The target is a YlxR family protein: MVSPNRSRKGSARAQPVRTCIGCRDRVTPSELIRIVAVVSGSAVTAVPDPRRSAPGRGAHLHPSLACLELAVRRKAFTRALRVEGQIELAAVKAYLGDPEGSLTSPPDQVSSTTTSPPGGAHR

The starting nanobody, numbered sequentially like the target, is: QVQLQESGGGLVQAGGSLRLSCAASRSLSSIDEMNWYRQPPGMQRELVATIHSNGNIIYADSVKGRFTISRDRARNTVYLQMNSLKPEDTGVYYCNAAIEVGPDYDFDQYWGQGTQVTVSS

Structure prediction before any mutation:
Amino acid sequence: MVSPNRSRKGSARAQPVRTCIGCRDRVTPSELIRIVAVVSGSAVTAVPDPRRSAPGRGAHLHPSLACLELAVRRKAFTRALRVEGQIELAAVKAYLGDPEGSLTSPPDQVSSTTTSPPGGAHR
Amino acid sequence: QVQLQESGGGLVQAGGSLRLSCAASRSLSSIDEMNWYRQPPGMQRELVATIHSNGNIIYADSVKGRFTISRDRARNTVYLQMNSLKPEDTGVYYCNAAIEVGPDYDFDQYWGQGTQVTVSS
Repeated sequence: MVSPNRSRKGSARAQPVRTCIGCRDRVTPSELIRIVAVVSGSAVTAVPDPRRSAPGRGAHLHPSLACLELAVRRKAFTRALRVEGQIELAAVKAYLGDPEGSLTSPPDQVSSTTTSPPGGAHR
Repeated sequence: QVQLQESGGGLVQAGGSLRLSCAASRSLSSIDEMNWYRQPPGMQRELVATIHSNGNIIYADSVKGRFTISRDRARNTVYLQMNSLKPEDTGVYYCNAAIEVGPDYDFDQYWGQGTQVTVSS
């Protein structure tokens, strides 16, 4: 019998899983939000990808401020997304404060970007 | 596998100090992060401090300036010096070792059994 330490409720599963970049628990992908990096000039922005439709590397996070704070303290976004420099988290913070708004994007940005070209600065 | 053994918990009055120790069963150079977490009564476990293998250190805001994480590589031991303790610091303190596996920001985590810290007012 191989059980995780007392830090987990159950056992590790053999199903496809993702690691939360905050708490580092391995959970089913449906429990997490996917986040991608968008690079525009010198700016790097973390952008929620709740439909999991953006191509490229993603990071996964429990949709909670606790896991966001852990991820920020660990500089996990830059490492998980393999980007350098400061990363802007305003969009992730907004998503976590208004999860329903993830389906109805702010006035004219997120959904169009996700369905049009593959993110990034027009590449 | 990594086995972790915590010690140093106990009962202390507010304003006092404790030093927690966590001995690892393998070289600290083979472990990417050593962490201290705590679980206050009736609450979720929260990160207190991290020391990375490269020496980088991270603290929770609530403990900055009062707690110090350090390591002794020769003894494979990580310490948490806790000064100016407050009743809010009461909880079970867990040592955690994290080893990155593969390229996709995934970790094997290993946990100690925890040591109780109780801060009386």

All structures and binding effects here are computed predictions, and experiments might show something different.

Q: What happens with F107D, which replaces an aromatic ring in the binder's CDR3 with a short acid?

A: Predicted affinity falls sharply. Phe107 lies against target Arg24 and hydrogen-bonds through its backbone to target Arg26, whereas the Asp107 candidate cannot be placed reliably. Even beside arginines, this position seems to need nonpolar surface more than negative charge.

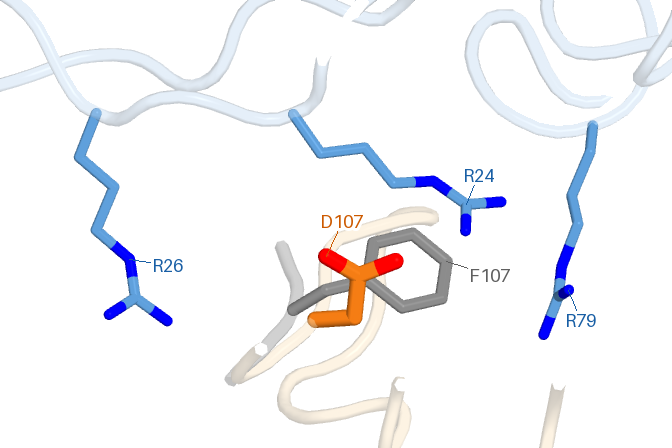
F107D is laid onto the earlier pose near target Arg24, Arg26 and Arg79, with the old side chain gray, the new one orange and target residues blue. Throughout, dashed lines are the polar contacts of just the one model drawn; the discussion ignores those that don't recur across predictions.

Q: What about two CDR3 substitutions together, Y105W and F107L?

A: This candidate is predicted to bind better and becomes the reference, the design that later candidates build on and are compared with. Tyr105 touches target Ile21, Ala76, Arg79 and Ala80 and hydrogen-bonds to Arg24. In a shifted pose, the larger Trp105 meets target Thr19, Ile21, Arg24, Ala59 and Ala80, and its backbone bonds to that of Gly58. Leu107 keeps the phenylalanine's contacts and adds target Thr19, while binder Asp104 switches its salt bridge from target Arg57 to Arg34. This comparison alone cannot divide the credit between the substitutions.

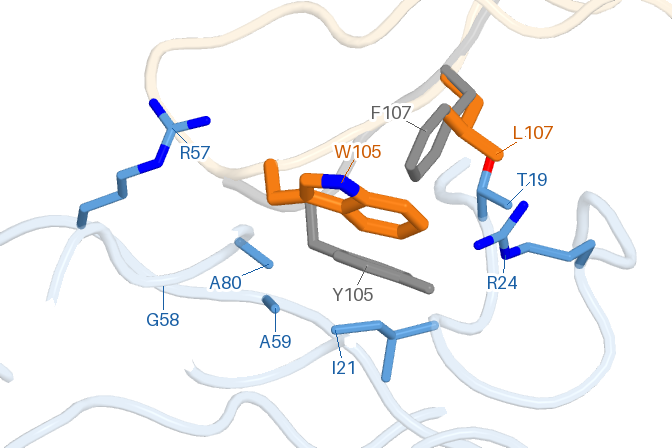
Y105W and F107L appear near target Thr19, Ile21, Arg24 and Gly58, with the old binder laid onto the new pose.

Q: How does E100L, exchanging a CDR3 acid for a hydrophobic residue, fare?

A: It is expected to hurt badly. Leucine cannot form the salt bridge that Glu100 makes with target Arg79, which may be why no dependable complex emerges.

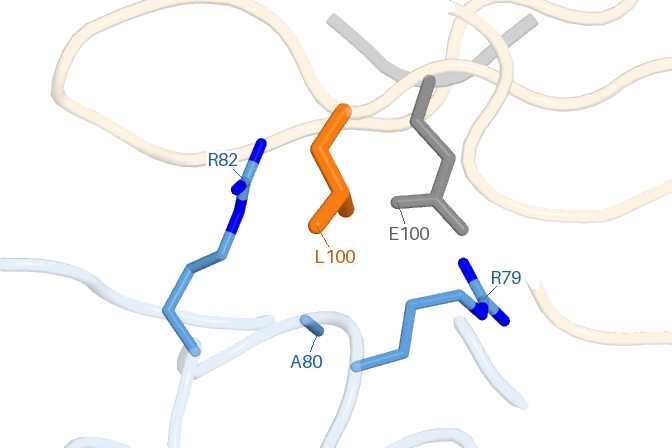
E100L is shown with target Arg79, Ala80 and Arg82.

Q: In CDR2, what does N54D do?

A: Predicted affinity rises, and Asp54 joins the reference. Asn54 only grazes target Arg79; aspartate, similar in size but charged, forms a salt bridge with it, the likely source of the gain. Binder Asn56 also picks up contacts with target Lys75 and the backbone of Arg73.

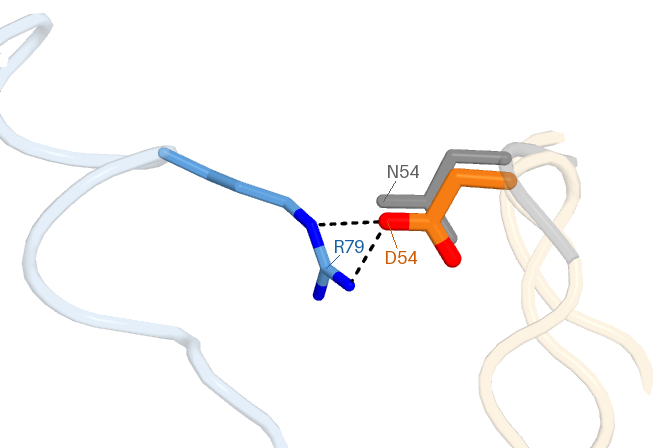
N54D is shown beside target Arg79.

Q: What if I58Y in CDR2 is combined with W105M in CDR3?

A: The pair is predicted to impair binding severely. In the reference, Ile58 rests against target Arg73 and Arg74, and Trp105 covers the target patch around Ile21 and Ala59. The candidate has no trustworthy pose. Extra bulk at 58, the loss of the broad ring at 105, or both could be responsible.

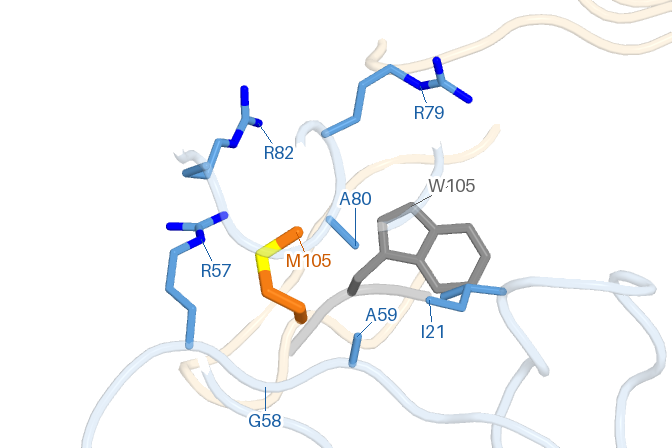
W105M is shown near target Ile21, Gly58, Ala59 and Ala80.

Q: How does W105Y, restoring the original CDR3 tyrosine, compare?

A: It is predicted to bind far worse. Tyr105 keeps the backbone bond to target Gly58 and still touches Ile21, Ala59 and Ala80, but no longer reaches target Thr19 or Arg24. New contacts elsewhere do not compensate. This isolates position 105 and suggests that the wider span of tryptophan matters, at least alongside binder Leu107.

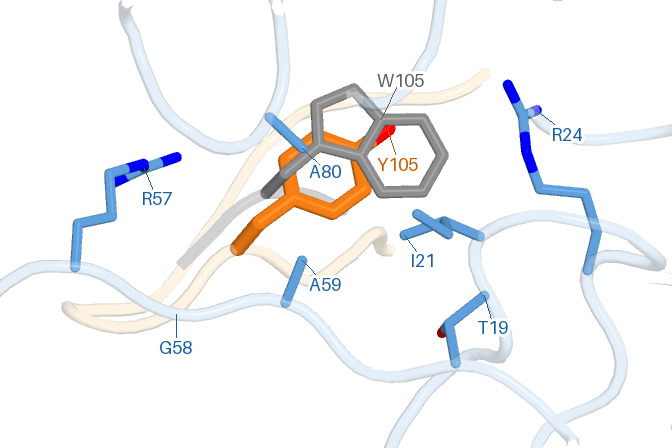
W105Y is shown with target Thr19, Ile21, Arg24, Ala59 and Ala80.

Q: What follows from D104E, which lengthens a CDR3 acid by one carbon?

A: Predicted affinity is about unchanged, so the reference keeps Asp104. Both acids form a salt bridge with target Arg34 and a hydrogen bond to the Gly58 backbone. Glutamate also lies against target Arg18 and His60, with no evident benefit.

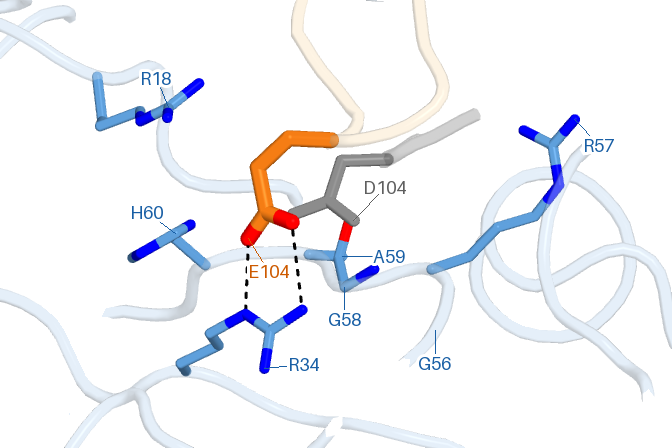
D104E is shown with target Arg18, Arg34, Gly58 and His60.

Q: And D104Y, with an aromatic ring in the same place?

A: Predicted affinity falls steeply. Tyr104 loses the aspartate's links to target Arg34 and Gly58 and merely brushes Arg57. The pose moves, and binder Trp105 and Asp106 lose hydrogen bonds to the target backbone, suggesting that the acid helps seat this whole stretch of loop.

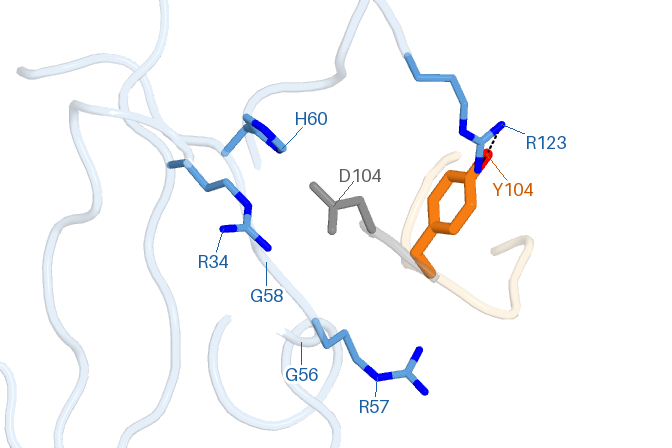
D104Y is shown with target Arg34, Arg57 and Gly58.

Q: In CDR1, what is the effect of E33Q, from acid to amide?

A: The substitution is expected to hurt greatly. Glu33 forms salt bridges with target Arg24 and Arg74, and with Gln33 the binder's placement becomes uncertain. Since glutamine is nearly the same shape, charge is probably what counts.

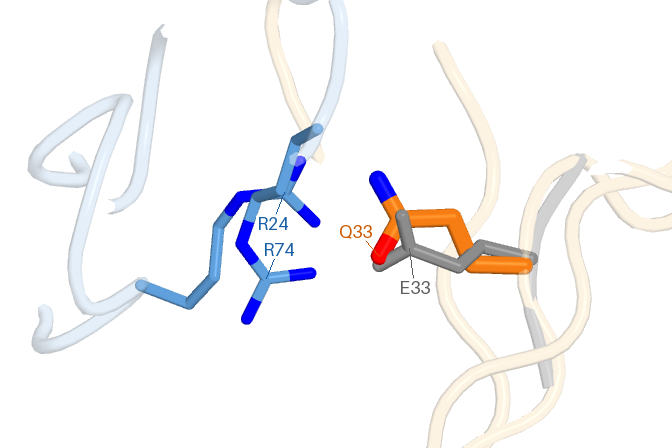
E33Q is laid onto the earlier pose beside target Arg24 and Arg74.

Q: How do N56K in CDR2 and Q109Y in CDR3 fare together?

A: The candidate is predicted to bind much worse. Asn56 and Gln109 hydrogen-bond to the target backbone at Arg73 and Arg24, respectively, and replacing both leaves no reliable pose. Lysine may be repelled by nearby target Lys75, or tyrosine may fit poorly; the effects cannot be separated.

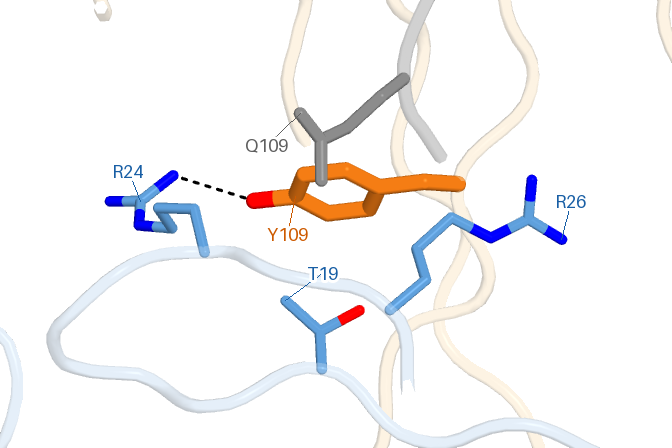
Q109Y is shown with target Thr19, Arg24 and Arg26.

Q: What does L107V, a shorter hydrophobic residue in CDR3, do?

A: It is predicted to impair binding strongly. Valine still touches target Thr19 and Arg24, but leucine's backbone hydrogen bond to target Arg26 disappears, and binder Asp104 and Trp105 lose some packing. Because valine branches closer to the backbone than leucine or phenylalanine, it may seat the loop differently.

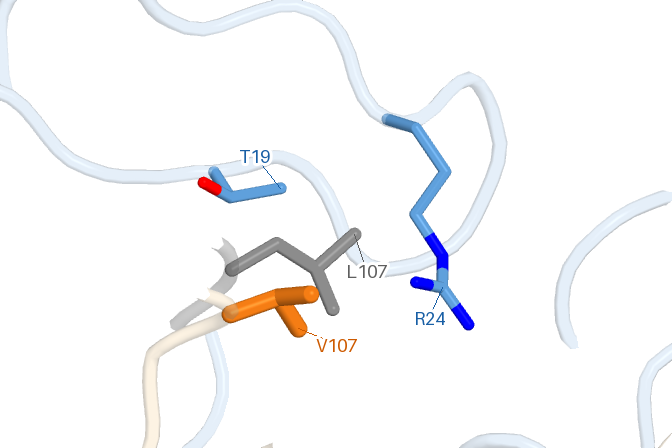
L107V is shown with target Thr19 and Arg24.

Q: What comes of pairing H52D in CDR2 with W105Y in CDR3?

A: Together they are expected to hurt a great deal. His52 rests against target Arg79, and Asp52 turns that contact into a salt bridge. Tyr105, however, again gives up the tryptophan's contacts with target Thr19 and Arg24, and binder Asn56 loses touch with target Arg73 and Lys75. Since W105Y alone is already very costly, it could explain the result, and the value of Asp52 by itself stays unknown.

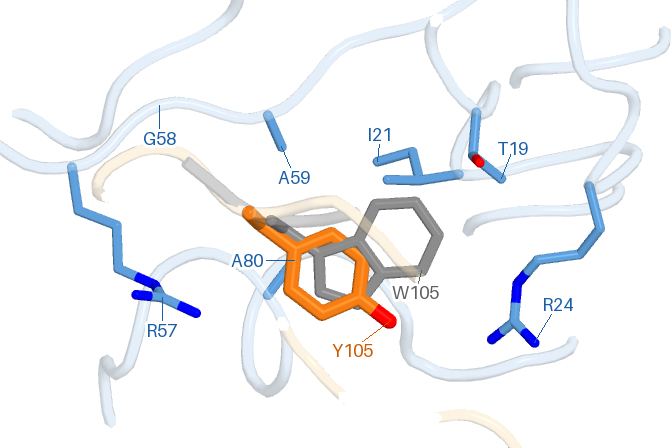
W105Y is shown near target Thr19, Ile21, Arg24, Gly58 and Ala59.

Q: What happens when N35W puts a large ring into CDR1?

A: Predicted affinity falls a long way. Asn35 scarcely reaches target Arg74, whereas Trp35 presses against target Cys23, Arg24 and Arg74. However, binder Trp105 loses contact with target Arg24 and Ala59, so the new ring may gain its contacts at the expense of more valuable ones.

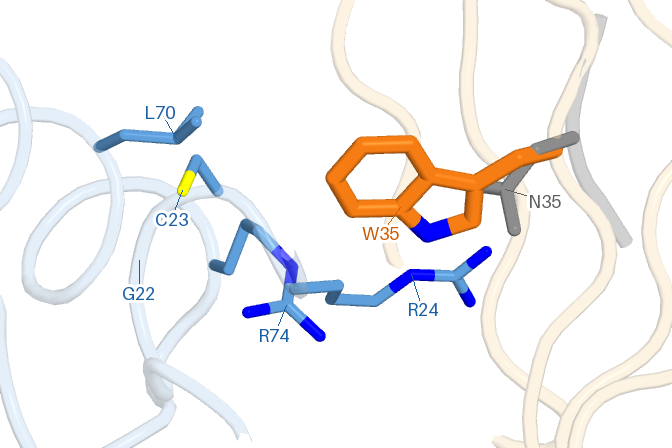
N35W is shown with target Cys23, Arg24 and Arg74.

Q: How does D104Q, placing a neutral amide in CDR3, compare?

A: This candidate is predicted to bind worse. Asp104 bonds to target Arg34 and the Gly58 backbone, while Gln104 only skims target Arg57 and Gly58. The binder shifts, and its Trp105 loses the backbone bond to target Gly58 along with its contacts with Arg24 and Ala59. Glutamate is tolerated here and glutamine is almost the same size, so the missing charge is the likely cause.

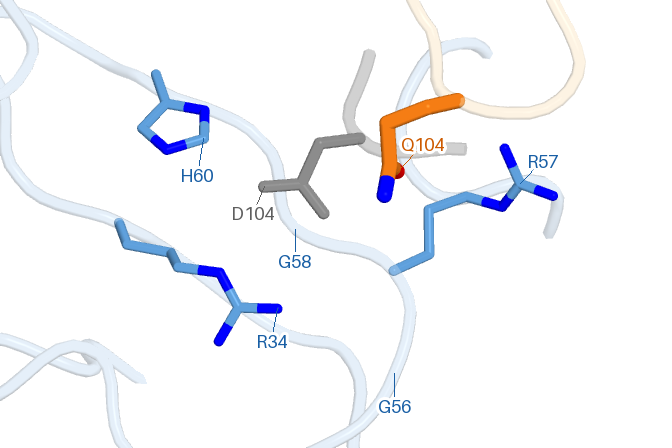
D104Q is shown with target Arg34, Arg57 and Gly58.

Q: What is the effect of D106G, which swaps a CDR3 acid for glycine?

A: It is predicted to impair binding greatly. Asp106 hydrogen-bonds to both the backbone and the side chain of target Thr19 and forms a salt bridge with target Arg26. Glycine has no side chain to do this and hardly meets Thr19. Binder Trp105, Leu107 and Gln109 lose contacts too, perhaps because the loop is both less anchored and more flexible.

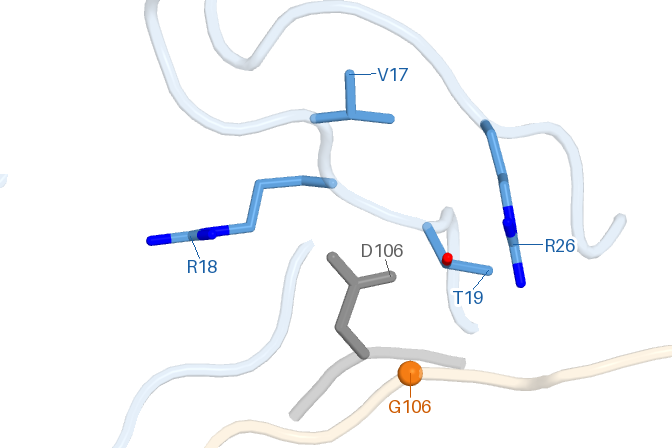
D106G is shown with target Arg18, Thr19 and Arg26.

Q: What does N56E, exchanging a CDR2 amide for a longer acid, do?

A: It is predicted to improve binding, and this candidate becomes the reference. Asn56 hydrogen-bonds to the backbone of target Arg73 and lies against Lys75; Glu56 instead forms salt bridges with target Lys75 and Arg79. Its charge and reach probably suit this pair of basic residues. Elsewhere, binder Tyr37 and Leu47 gain contacts with target Arg74 and binder Glu100 pairs with target Arg57, while some packing against target Arg73 and Thr19 is lost.

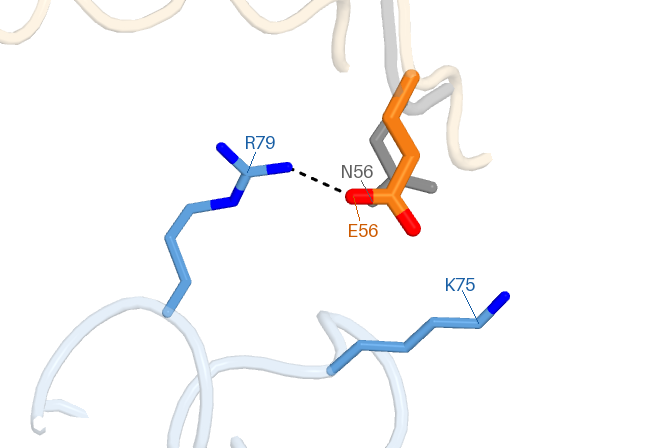
N56E is shown with target Lys75 and Arg79, with the old binder laid onto the new pose.

The best design overall carries N54D, N56E, Y105W and F107L. It is predicted to bind far better than the starting nanobody, and its interface is modelled with confidence. Its sequence is: QVQLQESGGGLVQAGGSLRLSCAASRSLSSIDEMNWYRQPPGMQRELVATIHSDGEIIYADSVKGRFTISRDRARNTVYLQMNSLKPEDTGVYYCNAAIEVGPDWDLDQYWGQGTQVTVSS

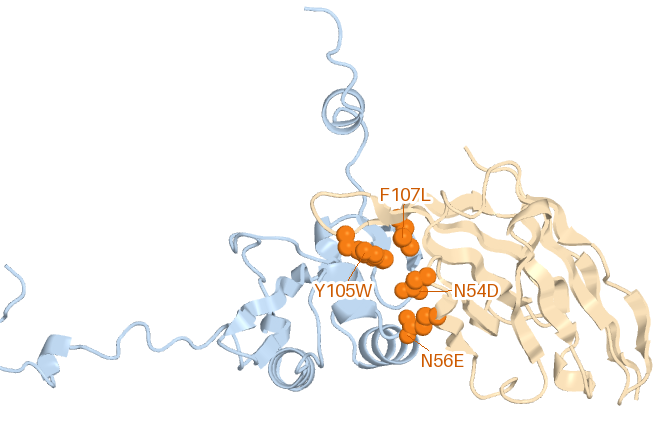
The whole final complex is shown with the target pale blue, the binder pale orange and the side chains that differ from the start as orange spheres.

Against this arginine-rich surface, the predictions favor well-placed acids. Binder Glu33 pairs with target Arg24 and Arg74, aspartate or glutamate at 104 pairs with target Arg34, and binder Asp106 holds target Arg18, Thr19 and Arg26. Position 100 also favors its glutamate, which in the final design meets target Arg57 and Arg82. In CDR2, Asp54 and Glu56 both reach target Arg79, and Glu56 reaches Lys75 as well.

Among these charges, the predictions favor two hydrophobic residues in CDR3: a broad tryptophan at 105 over the target patch around Ile21 and Ala59, and a leucine at 107 against target Arg24, with its backbone bonded to Arg26. They argue against removing the charge at 33, 100, 104 or 106, shrinking the ring at 105, putting aspartate or valine at 107, or adding a bulky ring at 35. New contacts alone are a poor guide, and seem not to pay when the binder's stretch from 104 to 107 loses its seat.